# Side-chain swaps in a minibinder against a Nostocales NYN domain-containing protein

Target, an NYN domain-containing protein from Nostocales (possibly a single domain of it): MVAHLPYNGKTSKRKNSVAIFCDIQNVYLSKDKAQLLLNFAQFQGRIDYKKLYYNSHYPGQLTSIKNLESLEIDCINVTDLSKNSADNRLMADCVKLFAPNRTTIPNIIILILGDWDYAGLIALLQAMKIKVIVFAQRGSASPKLMGLVGDNNFHFVDELPNLVNNQY

Starting binder, 65 residues: MKKLSKEEIKDAFEELMKFLEKRYSSESQKKKVERIKKRLENLAKKDPEAYENAIETAYNAIKEL

Predicted starting complex, target first:
Amino acid sequence: MVAHLPYNGKTSKRKNSVAIFCDIQNVYLSKDKAQLLLNFAQFQGRIDYKKLYYNSHYPGQLTSIKNLESLEIDCINVTDLSKNSADNRLMADCVKLFAPNRTTIPNIIILILGDWDYAGLIALLQAMKIKVIVFAQRGSASPKLMGLVGDNNFHFVDELPNLVNNQY
Amino acid sequence: MKKLSKEEIKDAFEELMKFLEKRYSSESQKKKVERIKKRLENLAKKDPEAYENAIETAYNAIKEL
Repeated sequence: MVAHLPYNGKTSKRKNSVAIFCDIQNVYLSKDKAQLLLNFAQFQGRIDYKKLYYNSHYPGQLTSIKNLESLEIDCINVTDLSKNSADNRLMADCVKLFAPNRTTIPNIIILILGDWDYAGLIALLQAMKIKVIVFAQRGSASPKLMGLVGDNNFHFVDELPNLVNNQY
Repeated sequence: MKKLSKEEIKDAFEELMKFLEKRYSSESQKKKVERIKKRLENLAKKDPEAYENAIETAYNAIKEL
């Protein structure tokens, strides 16, 4: 009665629950890169949430939105012009995943962002034993974010082709 | 961005613990809340600013529920 050789009858664990939260303000995602991101997330587990936050008063954000909507990402328009309004909405939605009435709790959260203002959210999620993976825009991300999540959990969006190919 | 006083941080931490206790309420889940509590207490010692930012983030999010 050997329950398993290493990974024999358990080469795949229970599927993880993955949530994706994107602050499009600081990241450029072409349609191809967004599809690669979804593929990467699907290798991590079942995608239960995929949300993006933008402000339609900034026309530069709107081109990316149509591409991401075409992939069925829930794109949320935060029109409040106060600084960090989209940040606050993203963080609130992320914490709300742990409300008592929810039946599914993500155990992996993928954040597409780059601002150090997210350090509090990341620290909170890590204290809750959530695996936090950050994707950022090369050249515009706070370099401290890599230290916060660890090298294996920090990536630039331009690395997505290699990351997806290396999932085999 | 919303800064809390030291006393407000203590109250916000307790509110976060109550929130988590409601979420992880079964007997088998009680150890999870205690582990989260210990990790946050350790963070408060090692990096008080990161701790306060985490608690403020939770407080502001929970208030919107």

The site was a largely nonpolar helical surface of the target, from Met91 to Phe98 and from Gly120 to Met128, bordered by a loop containing Ala99 to Ile105. On binder helix 1, Phe19 and Arg23 met target Phe98 and the loop, with binder Tyr24 alongside. Helix 2 placed Ile36, Arg39 and Leu40 around target Ala127. Helix 3 laid Ala54, Thr57, Ala58 and Ala61 across the target helices, and the chain ended beside target Lys96.

All structures and outcomes described here were predicted by computer, and none was checked by experiment. Each variant was built on the working design, the best one up to that point, and compared with it.

## Arg39Ile

Arg39Ile was predicted to impair binding severely. On binder helix 2, the arginine had lain against target Ala127 and Lys129 and hydrogen-bonded to the Ala127 backbone. Isoleucine kept only the packing against Ala127. Arginine's reach and hydrogen bond apparently outweighed any repulsion from the positive Lys129, and it stayed.

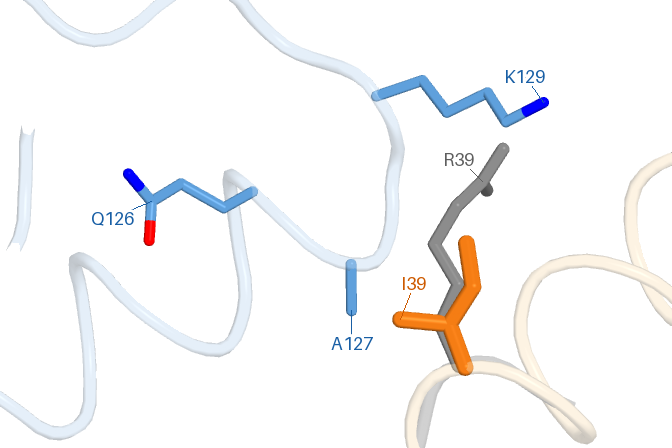
Arg39Ile beside target Gln126, Ala127 and Lys129, with the old side chain in gray, the new one in orange and target residues in blue. The close-ups each come from a single predicted structure, whose polar contacts are dashed; a bond that most other predictions lack is treated as absent in the text.

## Arg39Gln

Arg39Gln came out behind in the prediction and was dropped. Glutamine still touched target Ala127 and Lys129 and removed the like-charge pairing, but it made no backbone hydrogen bond. That missing bond may explain both results at this position, with the retained Lys129 contact perhaps softening this loss.

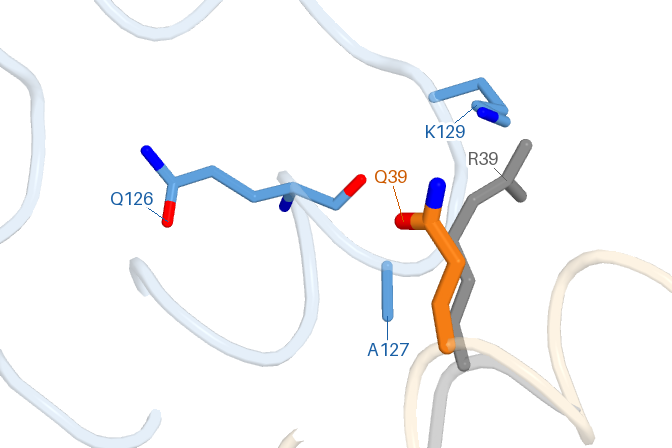
Arg39Gln with target Gln126, Ala127 and Lys129.

## Glu64Thr and Leu65Ser

Together, Glu64Thr and Leu65Ser were predicted to improve binding. At the binder's C-terminus, the salt bridge from Glu64 to target Lys96 gave way to a hydrogen bond from the Thr64 backbone, while Ser65 rested against that lysine as leucine had. Elsewhere, binder Arg23 gained packing against target Arg102, and binder Ile36 lost target Ala127. Neither swap could be credited alone, and both entered the working design.

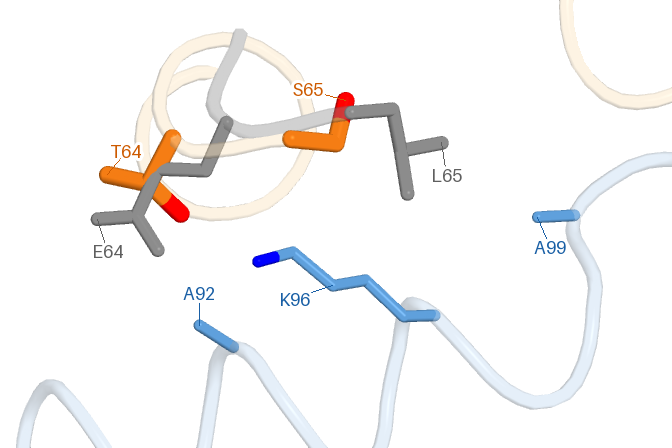
Glu64Thr and Leu65Ser near target Ala92, Lys96 and Ala99.

## Arg23Val

Arg23Val was predicted to be highly damaging. From binder helix 1, arginine had stretched along target Phe98, Arg102 and Ile105 and hydrogen-bonded to the Arg102 backbone. The variant could not be placed reliably on the target and was discarded. Valine is short and its side chain cannot donate a hydrogen bond, so it probably could not hold the loop.

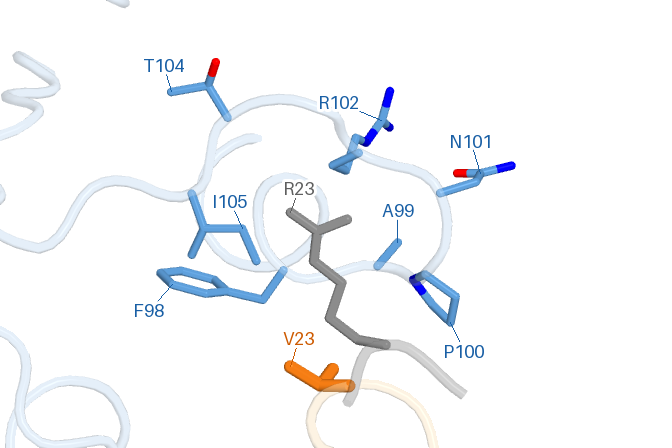
Arg23Val beside target Phe98 and loop residues including Pro100, Arg102 and Ile105.

## Arg23Gln

With Arg23Gln, predicted binding was greatly reduced. Again no dependable arrangement of the complex emerged. Glutamine can donate hydrogen bonds, so polarity alone seemed insufficient at the target loop. Arginine's greater length and charged guanidinium group, well suited to backbone carbonyls, may both have mattered, and it was retained.

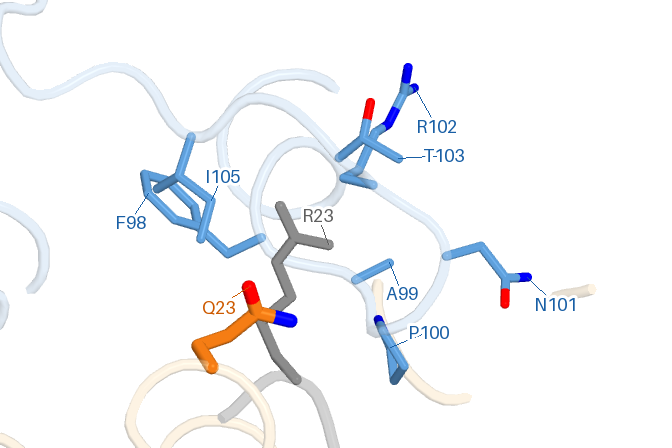
Arg23Gln with target Phe98, Ala99 to Thr103, and Ile105.

## Ala54Tyr

Ala54Tyr fell far behind the working design in the prediction. The alanine on binder helix 3 had sat against target Ala123 and Leu124. Tyrosine instead met Val95 and Leu124, and the binder docked differently. The ring was probably too large for the space between the helices, and the swap was not kept.

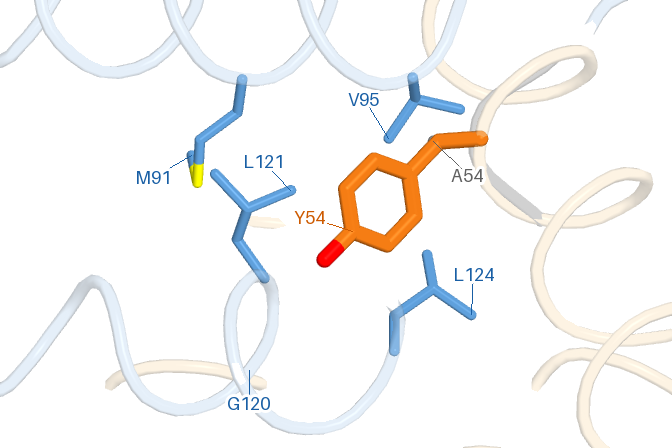
Ala54Tyr among target Met91, Val95, Gly120, Leu121 and Leu124, with the old binder laid onto the new pose.

## Ala61Glu

Ala61Glu was predicted to diminish binding sharply. Farther along binder helix 3, this alanine had fitted against target Ala92 and Val95. The variant gave no trustworthy complex and was set aside. A longer, charged side chain would plausibly crowd this nonpolar spot and be costly to strip of water.

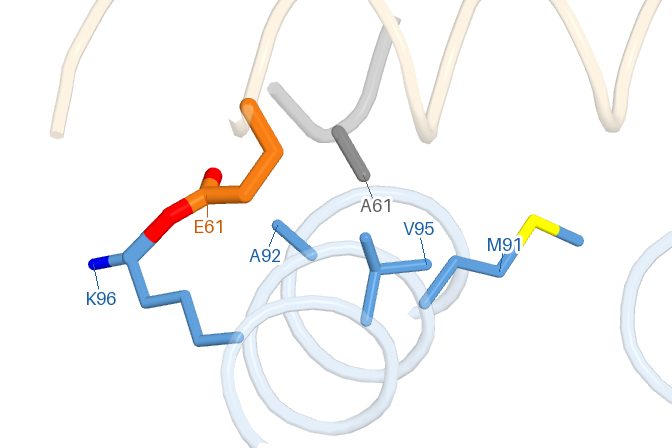
Ala61Glu near target Met91, Ala92, Val95 and Lys96.

## Ile36Phe

Predicted binding dropped steeply with Ile36Phe. Isoleucine on binder helix 2 had leaned on target Met128, whereas the variant's position on the target was uncertain. Both residues are hydrophobic, which pointed to the size or shape of the rigid ring as the difficulty. Ile36 remained.

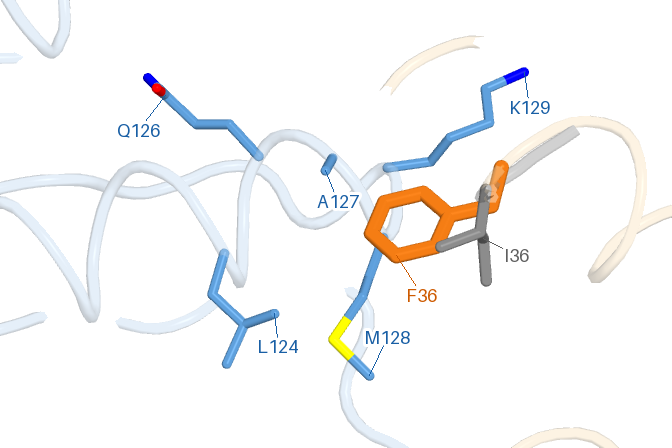
Ile36Phe near target Leu124 and Gln126 to Lys129, with the variant laid onto the earlier design's pose.

## Thr57Ile

Thr57Ile was predicted to be very damaging and was not adopted. On binder helix 3, isoleucine touched the same target residues as threonine: Met91, Gly120 and Leu121. Around it, binder Ala54 traded target Ala123 for Gly120 and binder Ala58 lost target Leu124, while binder Asn53 and Ile36 gained target Gly120 and Ala127, respectively. The extra bulk may have shifted the helix, though the contacts did not clearly explain so large a loss.

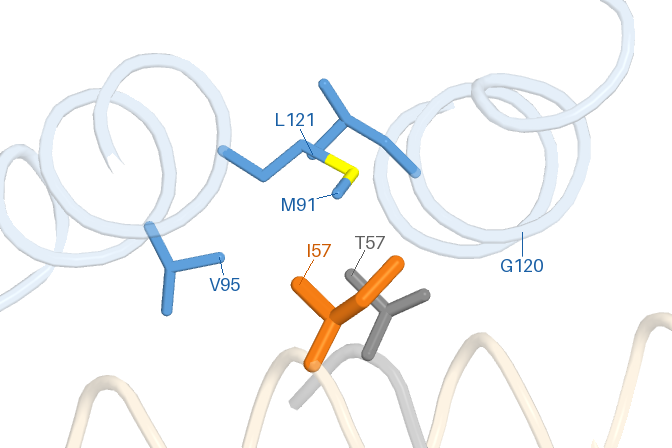
Thr57Ile with target Met91, Val95, Gly120 and Leu121.

## Leu16Ile

Leu16Ile came out far behind in the prediction. Leucine on binder helix 1 had only grazed target Leu124, and isoleucine made no consistent target contact. Among other shifts, binder Arg23 lost its packing against target Arg102, and binder Ala54 moved from target Ala123 to Gly120. Branching next to the backbone may have disturbed the binder's own packing. The working design kept leucine.

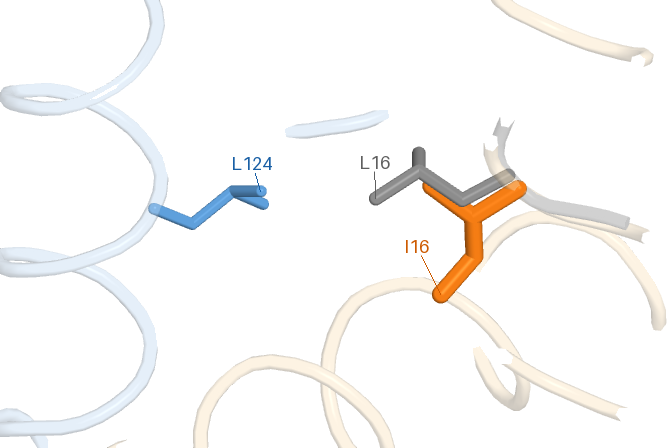
Leu16Ile beside target Leu124.

## Leu20Pro

Leu20Pro was predicted to impair binding greatly and was rejected. The leucine had made only marginal contact with target Met128, yet the variant had no reliable docking position. Proline lacks the backbone NH needed for helical hydrogen bonding, so it probably disrupted binder helix 1 between Phe19 and Arg23.

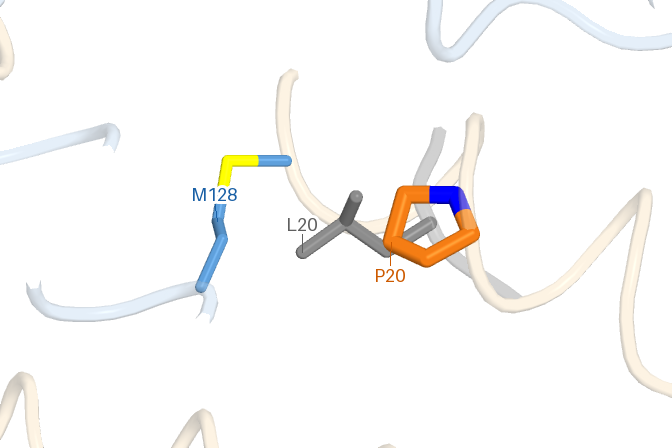
Leu20Pro near target Met128, with the variant superimposed on the earlier design's pose.

## Leu16Gln and Arg39Val

Combining Leu16Gln with Arg39Val strongly reduced predicted binding. Binder Leu16 had brushed target Leu124, while binder Arg39 had lain against target Ala127 and Lys129 and, in this working design, hydrogen-bonded to the Gln126 backbone. No convincing complex emerged, and neither swap was kept. Lost hydrogen bonding at position 39 or poorer internal packing at position 16 would fit the earlier variants, but the effects could not be separated.

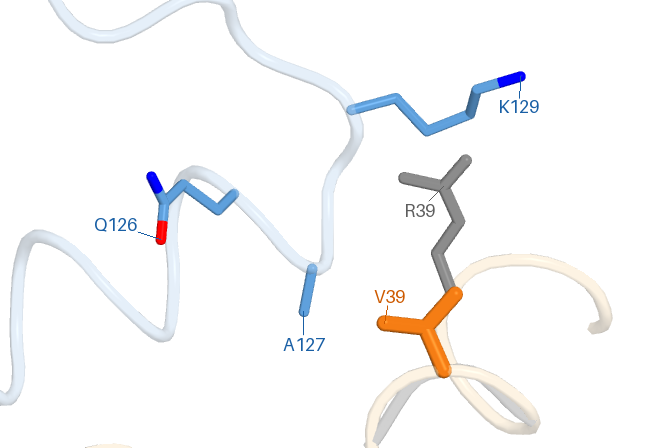
Arg39Val beside target Gln126, Ala127 and Lys129, with the variant laid onto the earlier design's pose.

## Phe19Ile

Phe19Ile was predicted to diminish binding substantially. The ring on binder helix 1 had rested against target Phe98 and Ala99, whereas isoleucine touched only Pro100. A smaller aliphatic group apparently could not replace the contact between aromatic rings, so Phe19 stayed.

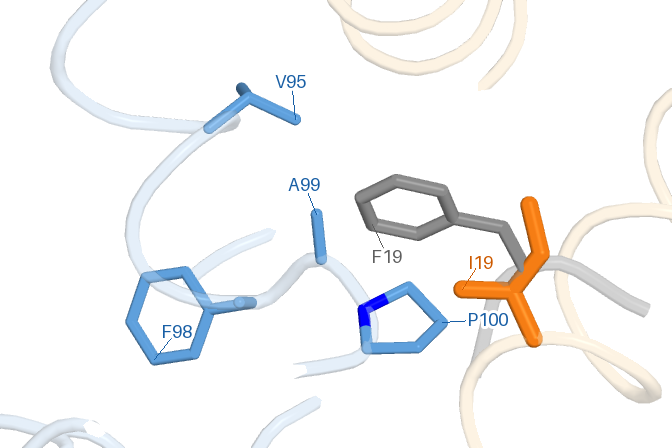
Phe19Ile with target Val95, Phe98, Ala99 and Pro100.

## Ile62Val

The prediction put Ile62Val far behind the working design. Either residue, on binder helix 3, only skimmed target Val95, so the interface contacts did not explain the result. Removing a carbon may have loosened the binder's core. Isoleucine was retained.

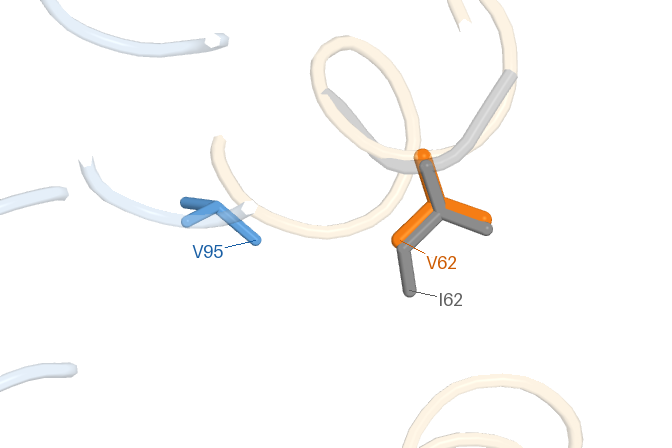
Ile62Val beside target Val95.

## Asn60Tyr

Asn60Tyr was predicted to be advantageous and joined Thr64 and Ser65 in the working design. Neither asparagine nor tyrosine at this position on binder helix 3 touched the target consistently, leaving the gain unexplained by contacts. An indirect effect was possible, since asparagine is a relatively poor helix former.

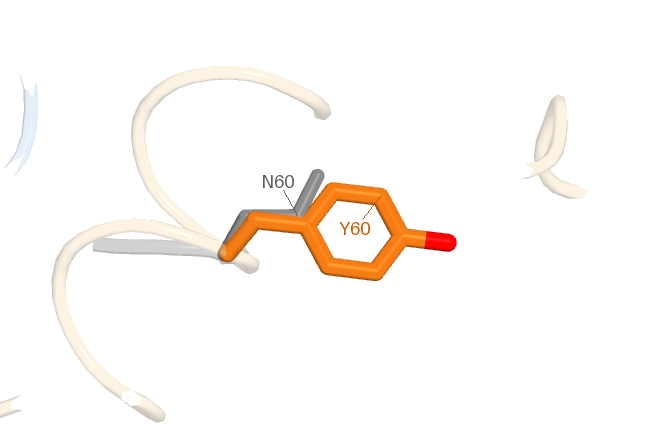
Asn60Tyr, with no target residue close enough to be drawn.

## Arg23Gln in the Tyr60 design

Repeated in the updated working design, Arg23Gln was again predicted to be severely damaging. Here the binder's arginine had contacted target Phe98, Pro100 and Ile105 and hydrogen-bonded to the backbones of Ala99 and Arg102. With glutamine, the binder once more lacked a credible placement. Tyr60 evidently did not make up for the arginine, which stayed.

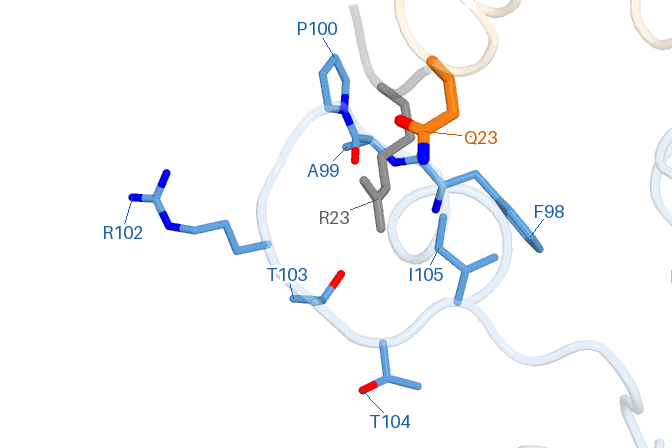
Arg23Gln near target Phe98, Ala99, Pro100 and Arg102 to Ile105.

## Asn53His and Thr57Tyr

The pair Asn53His and Thr57Tyr came out far behind in the prediction and was discarded. On binder helix 3, position 53 exchanged a faint contact with target Gly120 for one with Asp117. Tyr57 kept target Met91 but lost Gly120 and Leu121. Farther away, binder Arg23 lost its hydrogen bond to target Ala99, binder Tyr24 left target Ile105, and binder Arg35 approached the like-charged target Lys129. Excess bulk at position 57 would also fit Thr57Ile, although His53 may have contributed.

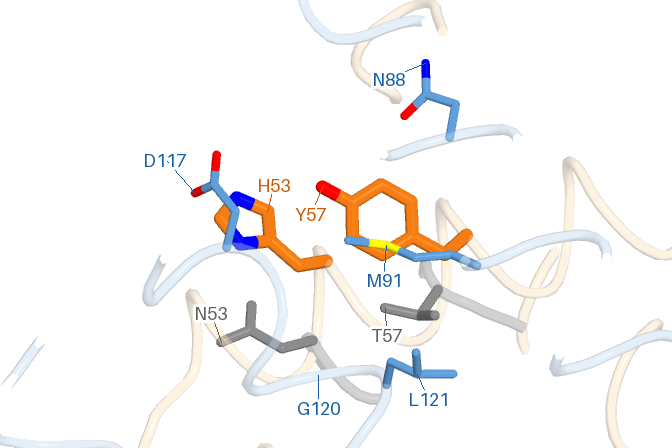
Thr57Tyr and Asn53His among target Asn88, Met91, Asp117, Gly120 and Leu121.

## Ala50Leu

Ala50Leu was predicted to boost binding and was carried forward. Alanine on binder helix 3 had scarcely reached target Ala123, while leucine settled against both Ala119 and Ala123, probably covering nonpolar surface that had been left open. Binder Ala54 shifted from target Ala123 to Gly120, binder Thr57 lost Gly120, and binder Arg23 gained a hydrogen bond to the target Pro100 backbone.

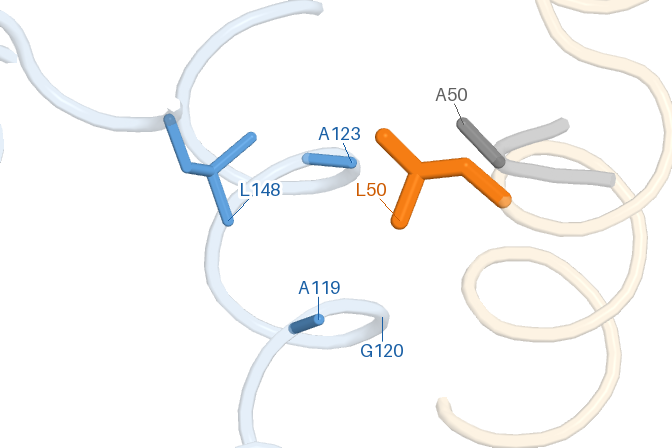
Ala50Leu with target Ala119, Gly120, Ala123 and Leu148.

## The resulting design

The best design overall carried Ala50Leu, Asn60Tyr, Glu64Thr and Leu65Ser. It came out far ahead of the starting binder in the prediction, and its interface was modelled with confidence.

Final binder: MKKLSKEEIKDAFEELMKFLEKRYSSESQKKKVERIKKRLENLAKKDPELYENAIETAYYAIKTS

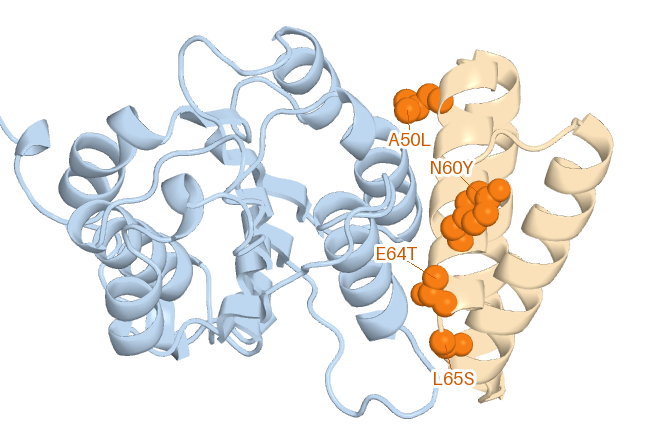
The whole final complex, with the target in pale blue, the binder in pale orange and the side chains that differ from the start as orange spheres.

## What this target wants from a binder

The predictions favored arginine at binder positions 23 and 39, where it could reach the target backbone. In the final design, Arg23 hydrogen-bonded to target Ala99, Pro100 and Arg102, and Arg39 to target Ala127 despite the nearby Lys129. Neither glutamine nor a branched nonpolar residue replaced them. Phenylalanine was preferred at binder position 19, against target Phe98, and isoleucine at 36, against target Met128.

Along binder helix 3, the favored size seemed to follow the room available. Small Ala54, Thr57 and Ala61 suited the close approach to the target helices, while the larger Leu50 reached target Ala119 and Ala123. The Thr64 and Ser65 pair was preferred near target Lys96 even without a salt bridge, and Tyr60 was favored without a steady target contact.

The predictions argued against adding bulk or charge to the close-fitting face of helix 3 and against proline within helix 1. They also favored keeping binder Leu16, Leu20 and Ile62. These hardly touched the target, yet even conservative swaps at positions 16 and 62 greatly reduced predicted binding.